A glycine, with no side chain to cover it, leaves an opening beside a group of hydrophobic residues on an otherwise strongly acidic face of the target, a RidA family protein from Micrococcaceae. The starting design, a 76-residue minibinder, lays its first helix across this face. All structures and binding effects described here are inferred by computation, and none has been observed experimentally.

Target sequence: MRKEITAPQVPLGRHYSHAVRSGNMVYTTGQVPVDANGKTVGDDIVTQAGQVFENLASILDAAGAGFDDVVKTTMYVTNIEDVALLSDLRSEVFGDTKPASVGIQVPRLWDPQHLIEIEVIAQVND

Starting design: MSAESLLRKRRLIRRRKRRRNIEIRLKFRLLALLKEAGIADLVERVDAKAEDENTAVGVIHFKDGSTITVRGTFPN

The two are predicted to dock like this:
């Protein structure tokens, strides 16, 4: 069964869902470092990543999932050297869970203020 | 195991995941607020613990040993 997921207090565009849950699999849209009012949070990648993970936490919760269900992360960054700065934050969020992860540098994201965007795939075993 | 027992186990697992989700949300929200207020350099760490499925308590530990306790609500 396929289900479109919308989380409260995460901004949403007109033409997509925050996530789609298909059976036990959850596929999120890319999350950017904006709060519920669409304001960018932080001017450094660590503060921005915190907001991205806050948004992902809301979306995963709406899908019946948590970060220990995440099997894949894809991180889009504007400077690949910044990924090393996220080590402690990623350890806090994922704990002992080790998802398949990739980080890739892009010239810029949709909003030039944004240094990072993250999408995840989760598998819920319920 | 009965179907009722299995459903109860699944409900408990979902509650644990939600509690962890709101702890993460509160911790990073507090860190962002501290940065915006210009006092992040005074902070040693922020801890967050869920009280229930909609409420988490954060403790901001300052480098001077003082603490501030903040309660966050996360309605579904």
């Amino acid at each position: 069964m396929r289900k479109e997921i919308t989380a409260p207090q995460v901004p949403l565009g007109r033409h997509y869902s925050h996530a789609v849950r298909s059976g036990n699999m959850v596929y999120t849209t890319g999350q950017v470092p904006v709060d519920a009012n669409g304001k960018t949070v932080g001017d450094d990648i660590v503060t921005q990543a915190g907001q991205v993970f806050e948004n992902l936490a809301s979306i995963l919760d709406a899908a019946g999932a948590g970060f220990d269900d995440v099997v894949k992360t894809t991180m889009y960054v504007t400077n690949i050297e910044d990924v090393a700065l996220l080590s402690d934050l990623r350890s806090e969020v994922f704990g002992d869970t080790k998802p398949a992860s990739v980080g890739i540098q892009v010239p810029r994201l949709w909003d030039p203020q944004h240094l990072i965007e993250i999408e995840v795939i989760a598998q819920v075993n319920d | 195991m009965s179907a009722e027992s299995l459903l109860r186990k699944r409900r408990l697992i979902r509650r644990r995941k939600r509690r962890r989700n709101i702890e993460i949300r509160l911790k990073f929200r507090l860190l962002a607020l501290l940065k915006e207020a210009g006092i992040a350099d005074l902070v040693e760490r922020v801890d967050a613990k869920a009280e229930d499925e909609n409420t988490a308590v954060g403790v901001i530990h300052f480098k001077d040993g003082s603490t501030i306790t903040v309660r966050g609500t996360f309605p579904n």

Much of the starting interface pairs opposite charges. The binder's Arg16, Lys17, Arg18, Lys27, Arg29 and Lys35 form salt bridges with the target's Asp68, Asp69, Asp61, Glu92, Glu54 and Asp44, respectively. Amid these, binder Phe28 rests on the glycine, target Gly50, and binder Ile24 meets target Phe67.

## Variant 1: E36D

E36D leaves predicted binding about the same. The edit shortens an acidic side chain on the binder's first helix, and neither version holds a steady contact with the target, so there is probably little to gain or lose. The starting design remains the running best.

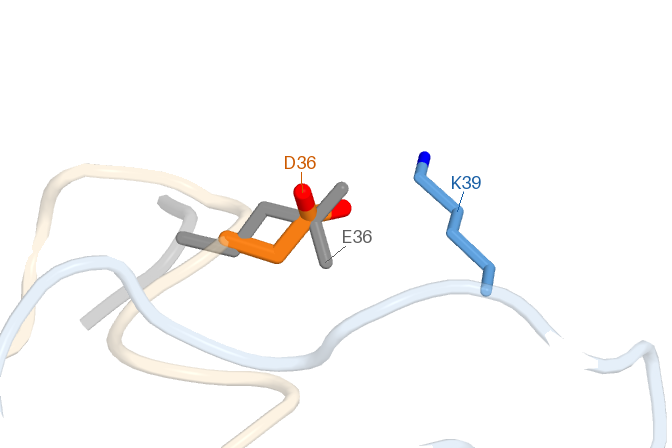
E36D near target Lys39, with the old side chain in gray, the new one in orange and the target in blue. Throughout, dashed lines are the polar contacts of just the one model drawn; a bond that most other predictions lack is treated as absent in the text.

## Variant 2: K17R

K17R is expected to hurt binding badly. Binder Lys17 lies against target Asp69 and forms a salt bridge with it, whereas the arginine variant cannot be placed reliably on the target. The charge is unchanged, so perhaps the broad guanidinium group fits less well than lysine's compact amine, but the contacts do not explain so large a loss. Lys17 stays.

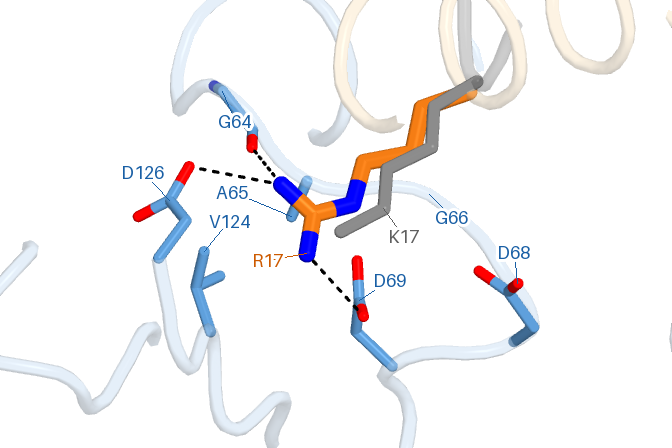
K17R with target Asp68, Asp69, Val124 and Asp126.

## Variant 3: F28W

With F28W, predicted binding is far weaker. Binder Phe28 sits over target Gly50 and against Phe53, Leu89 and Val93, a nonpolar patch well suited to a flat ring. With tryptophan, no convincing complex emerges. Its fused rings may be too wide for the space, and the edit is dropped.

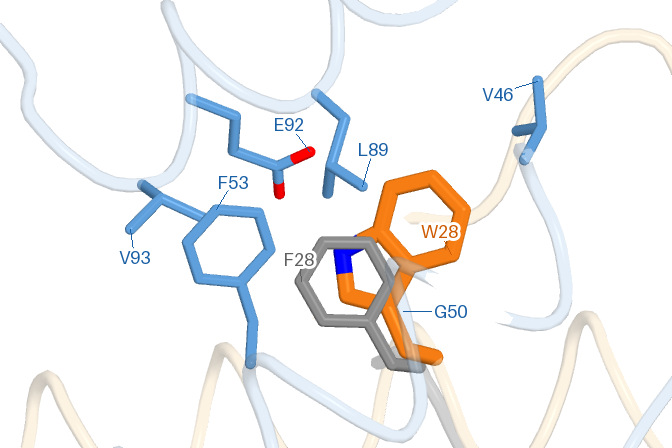
F28W among target Gly50, Phe53, Leu89 and Val93.

## Variant 4: N21W/R25T

N21W/R25T is predicted to be very harmful. Binder Asn21 touches target Asp61 and hydrogen-bonds to the backbone of Ala65, while binder Arg25 runs along target Glu54, Ala57 and Ser58, hydrogen-bonding to the serine. The variant has no dependable docking position. Tryptophan could crowd a close polar contact, and threonine is short and a poor helix former, but their effects cannot be separated. Neither is kept.

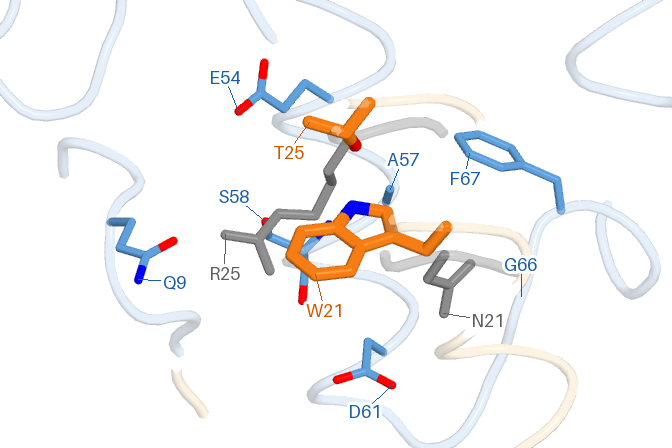
N21W/R25T with target Glu54, Ala57, Ser58 and Asp61.

## Variant 5: I24Y/R29Y

Predicted binding is much weaker after I24Y/R29Y. In the running best, binder Ile24 contacts target Phe67 and binder Arg29 pairs with target Glu54. With the tyrosines, the binder's placement becomes uncertain. Extra bulk at 24, the missing charge at 29 or both could be responsible, and the pair is discarded.

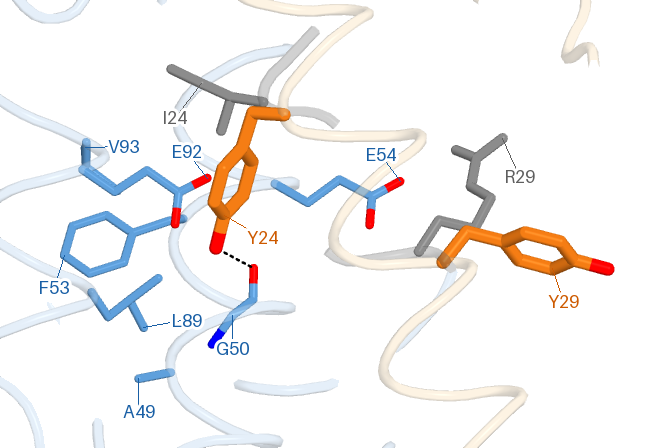
I24Y/R29Y with target Phe53, Glu54, Glu92 and Val93.

## Variant 6: R25L

R25L is expected to hurt considerably. Leucine still touches target Glu54 and Ala57, but gives up arginine's contact and hydrogen bond with Ser58. Elsewhere, binder Ile24 picks up target Val93, while binder Arg16 loses its salt bridge to target Asp68 and binder Asn21 no longer rests against target Asp61. A shorter, branched side chain may cover too little of this target helix and let the binder shift. The running best is unchanged.

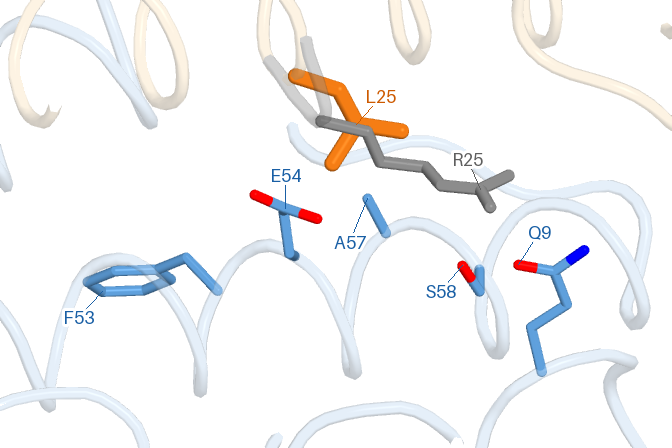
R25L beside target Glu54, Ala57 and Ser58.

## Variant 7: N21Y/K35H

N21Y/K35H makes predicted binding far weaker. It replaces the amide that hydrogen-bonds to the backbone of target Ala65 and the lysine that pairs with target Asp44, and the resulting complex is too uncertain to read. Histidine is short and mostly neutral, so it is a doubtful partner for aspartate. A large ring at binder position 21 again accompanies a loss, though again alongside another edit. Both edits are left behind.

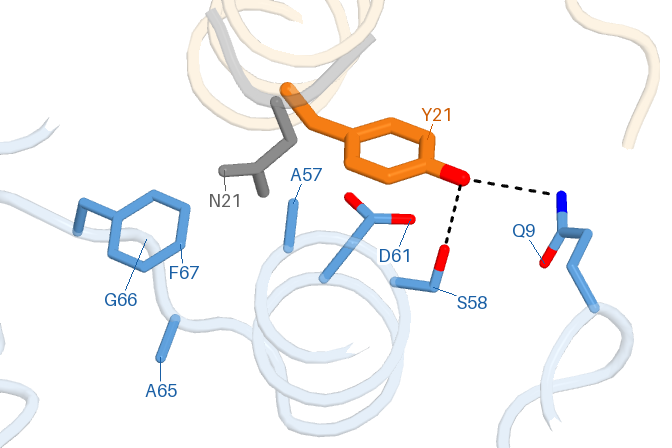
N21Y with target Asp61, Ala65, Gly66 and Phe67.

## Variant 8: F28K

F28K is predicted to be highly harmful. The ring that covered target Gly50, Phe53, Leu89 and Val93 is gone, and the binder finds no well-defined seat. Although the surrounding surface is acidic, lysine here would probably have to shed water against nonpolar residues, with little in return. The starting design is still the running best.

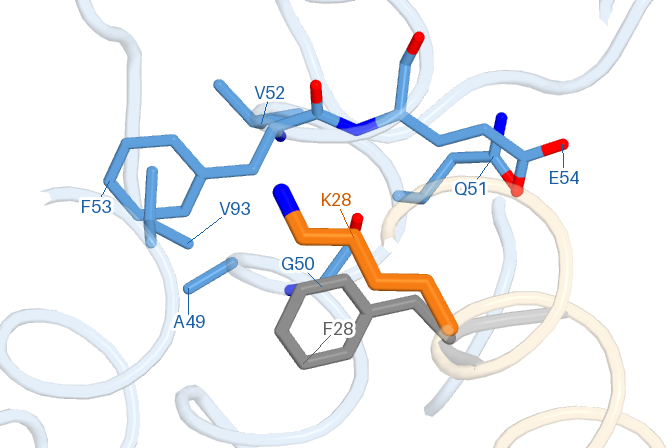
F28K, laid onto the earlier design's pose, with target Gly50, Phe53, Glu54 and Val93.

## Variant 9: R18V

For R18V, predicted binding is much weaker. Binder Arg18 lies against target Asp61 and makes a salt bridge, whereas valine only grazes that aspartate. The loss of charge and reach is the likely cause, perhaps compounded by valine's low helix propensity. Arg18 is retained.

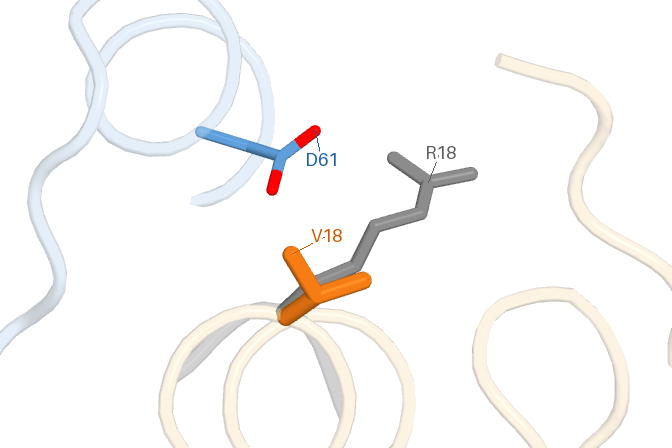
R18V opposite target Asp61.

## Variant 10: F28Y

F28Y is expected to help binding. Tyrosine keeps the contacts with target Gly50 and Leu89, though not those with Phe53 and Val93. The gains appear elsewhere: binder Ile24 meets target Ala57, binder Arg29 adds a backbone hydrogen bond with target Glu54, and binder Lys35 reaches target Thr47. This suggests that a single ring still fits, and that the hydroxyl seats the helix a little differently. The variant becomes the running best.

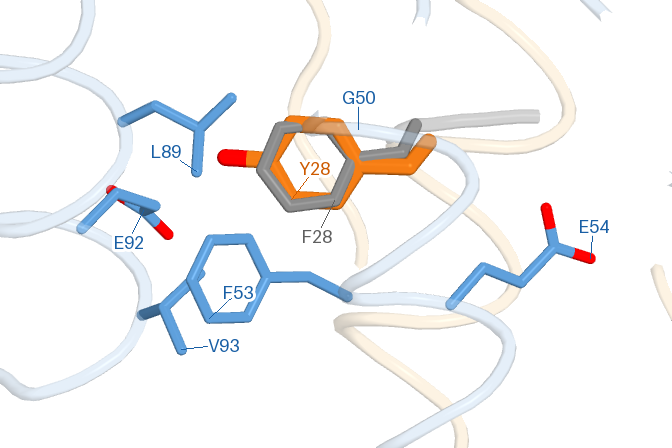
F28Y among target Gly50, Phe53, Leu89 and Val93.

## Variant 11: G72Q

G72Q is predicted to be harmless, with no real gain. The position lies on the binder's third strand, where neither glycine nor glutamine makes lasting contact with the target. The edit is not carried forward.

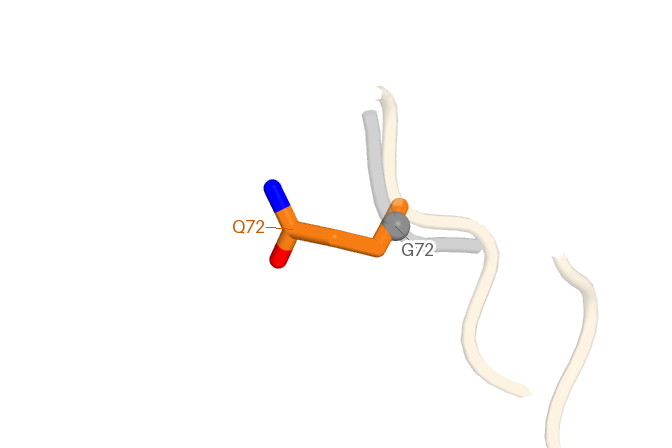
G72Q, with no target residue near enough to be drawn.

## Variant 12: R25M/T55V

Predicted binding is far stronger with R25M/T55V. Binder Met25 lacks arginine's hydrogen bond to target Ser58, but still lies along Glu54, Ala57 and Ser58. Unbranched and flexible, methionine may offer a nonpolar surface with the reach that leucine lacked. Binder position 55, on the second strand, has no steady target contact as threonine or valine, although valine could favor the fold. The contacts point toward methionine, but this variant alone cannot assign the credit. Both edits join Tyr28 in the running best.

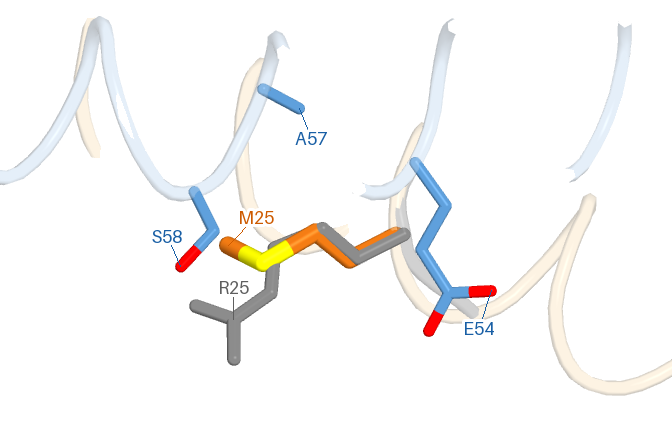
R25M along target Glu54, Ala57 and Ser58.

## Variant 13: K27Y

K27Y is expected to hurt. Tyrosine stays against target Glu92 but cannot replace lysine's salt bridge. Binder Tyr28 gains contact with target Phe53 and a hydrogen bond to the backbone of Leu89. Against that, binder Lys17 loses its packing against target Asp69, binder Arg29 its backbone hydrogen bond with target Glu54, and binder Lys35 its salt bridge to target Asp44. The losses along the helix apparently outweigh the local gains, and Lys27 stays.

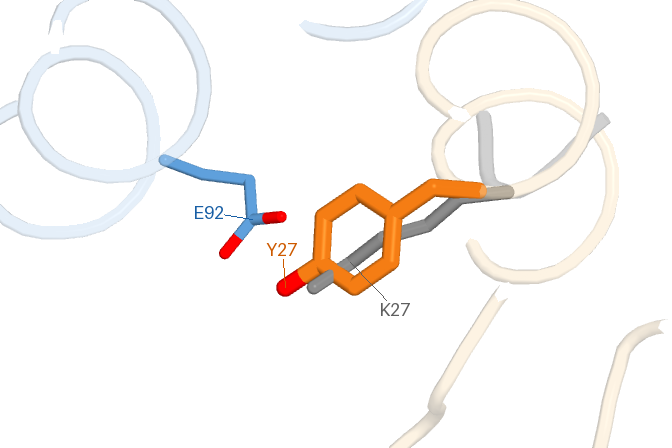
K27Y next to target Glu92.

## Variant 14: R10A/R18L

R10A/R18L is predicted to be severely harmful. Binder Arg10 contacts target Asp126 and binder Arg18 pairs with target Asp61, and without them no trustworthy arrangement of the complex is found. That agrees with R18V in suggesting that Asp61 needs a positive partner, though the alanine may contribute too. Neither edit is adopted.

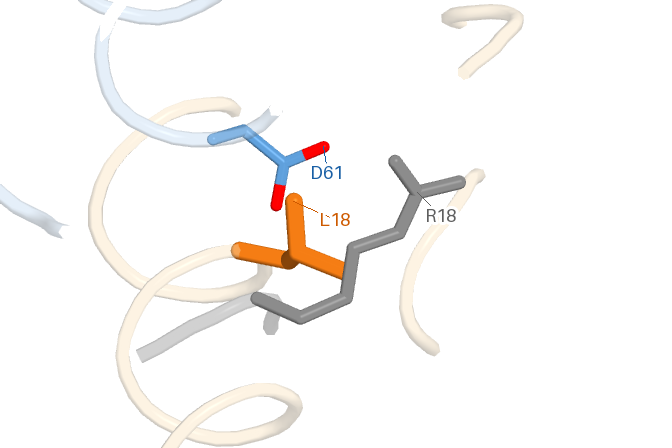
R18L facing target Asp61.

## Variant 15: M25R/Y28F

M25R/Y28F gives much weaker predicted binding. It restores the starting residues at both positions while leaving binder Val55 in place. Arginine regains its hydrogen bond to target Ser58, phenylalanine regains target Phe53, and binder Asn76 now touches target Pro8. However, the contacts that arrived with tyrosine, to target Ala57, Glu54 and Thr47, disappear. Val55 alone seems unable to sustain the earlier gain, and the running best stands.

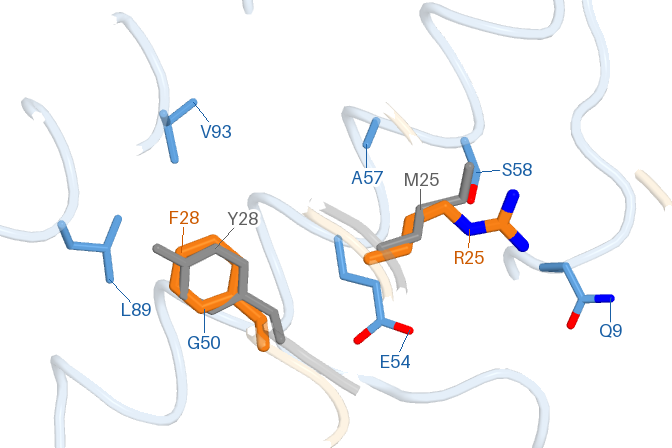
M25R/Y28F with target Gly50, Glu54, Ala57, Ser58, Leu89 and Val93.

## Variant 16: Y28F

Y28F by itself leaves predicted binding essentially unchanged. In the running best, binder Tyr28 touches target Gly50, Leu89 and Val93, and phenylalanine keeps these and adds Phe53. This variant differs from the previous one only at binder position 25, so that large loss traces to replacing methionine with arginine. With Met25 present, either ring appears to serve. The running best keeps Tyr28.

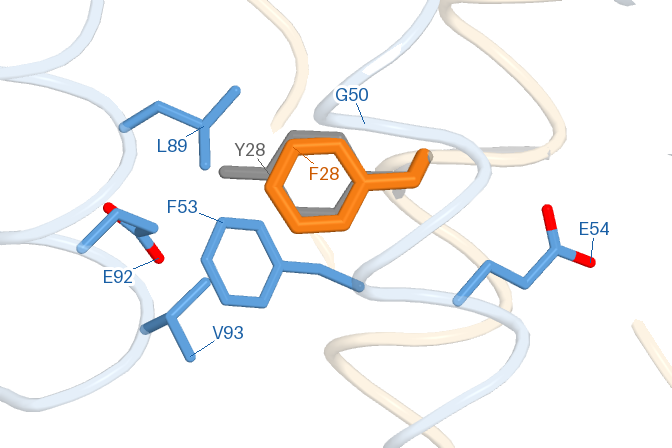
Y28F among target Gly50, Phe53, Leu89 and Val93.

## The final design

The best design overall carries R25M/F28Y/T55V. Its predicted binding is far stronger than that of the starting design, and its interface is modelled with confidence.

Final design: MSAESLLRKRRLIRRRKRRRNIEIMLKYRLLALLKEAGIADLVERVDAKAEDENVAVGVIHFKDGSTITVRGTFPN

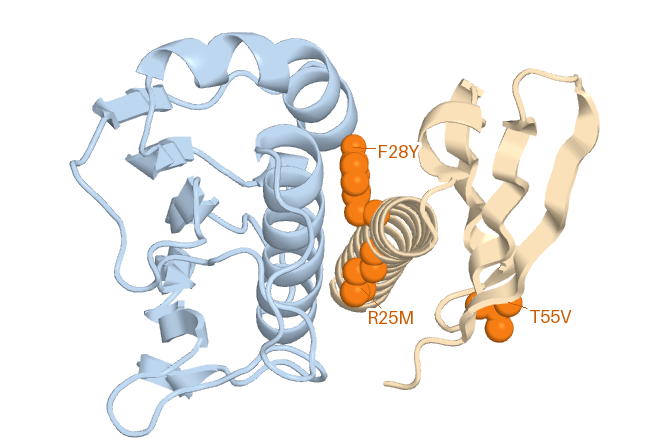
The whole final complex, with the target in pale blue, the binder in pale orange and the side chains changed by R25M/F28Y/T55V as orange spheres.

## What this target wants

The predictions favor a helix with a nonpolar center and positively charged flanks. Binder position 28 does best with a single aromatic ring, tyrosine or phenylalanine, over target Gly50, Leu89 and Val93; tryptophan and lysine both fare badly. At binder position 25, methionine lying along target Glu54, Ala57 and Ser58 is preferred to arginine, and arginine to leucine, which suggests that reach and shape matter as well as hydrophobicity. Binder Ile24 completes the center against target Ala57 and Phe67, while binder Asn21 hydrogen-bonds to target Asp61 and the Ala65 backbone. Large rings at 21 and 24 look risky, although they are tried only with other edits.

On the flanks, the predictions favor keeping the binder's Lys17, Arg18 and Lys27 opposite the target's Asp69, Asp61 and Glu92, respectively. Uncharged replacements at 18 and 27 are disfavored, as is even arginine at 17. The binder's Arg10, Arg29 and Lys35, facing the target's Asp126, Glu54 and Asp44, also look worth keeping, on the less direct evidence of paired edits. Single edits at positions without steady target contact change little, so the predicted gains lie mainly in fitting the nonpolar center while preserving the salt bridges around it.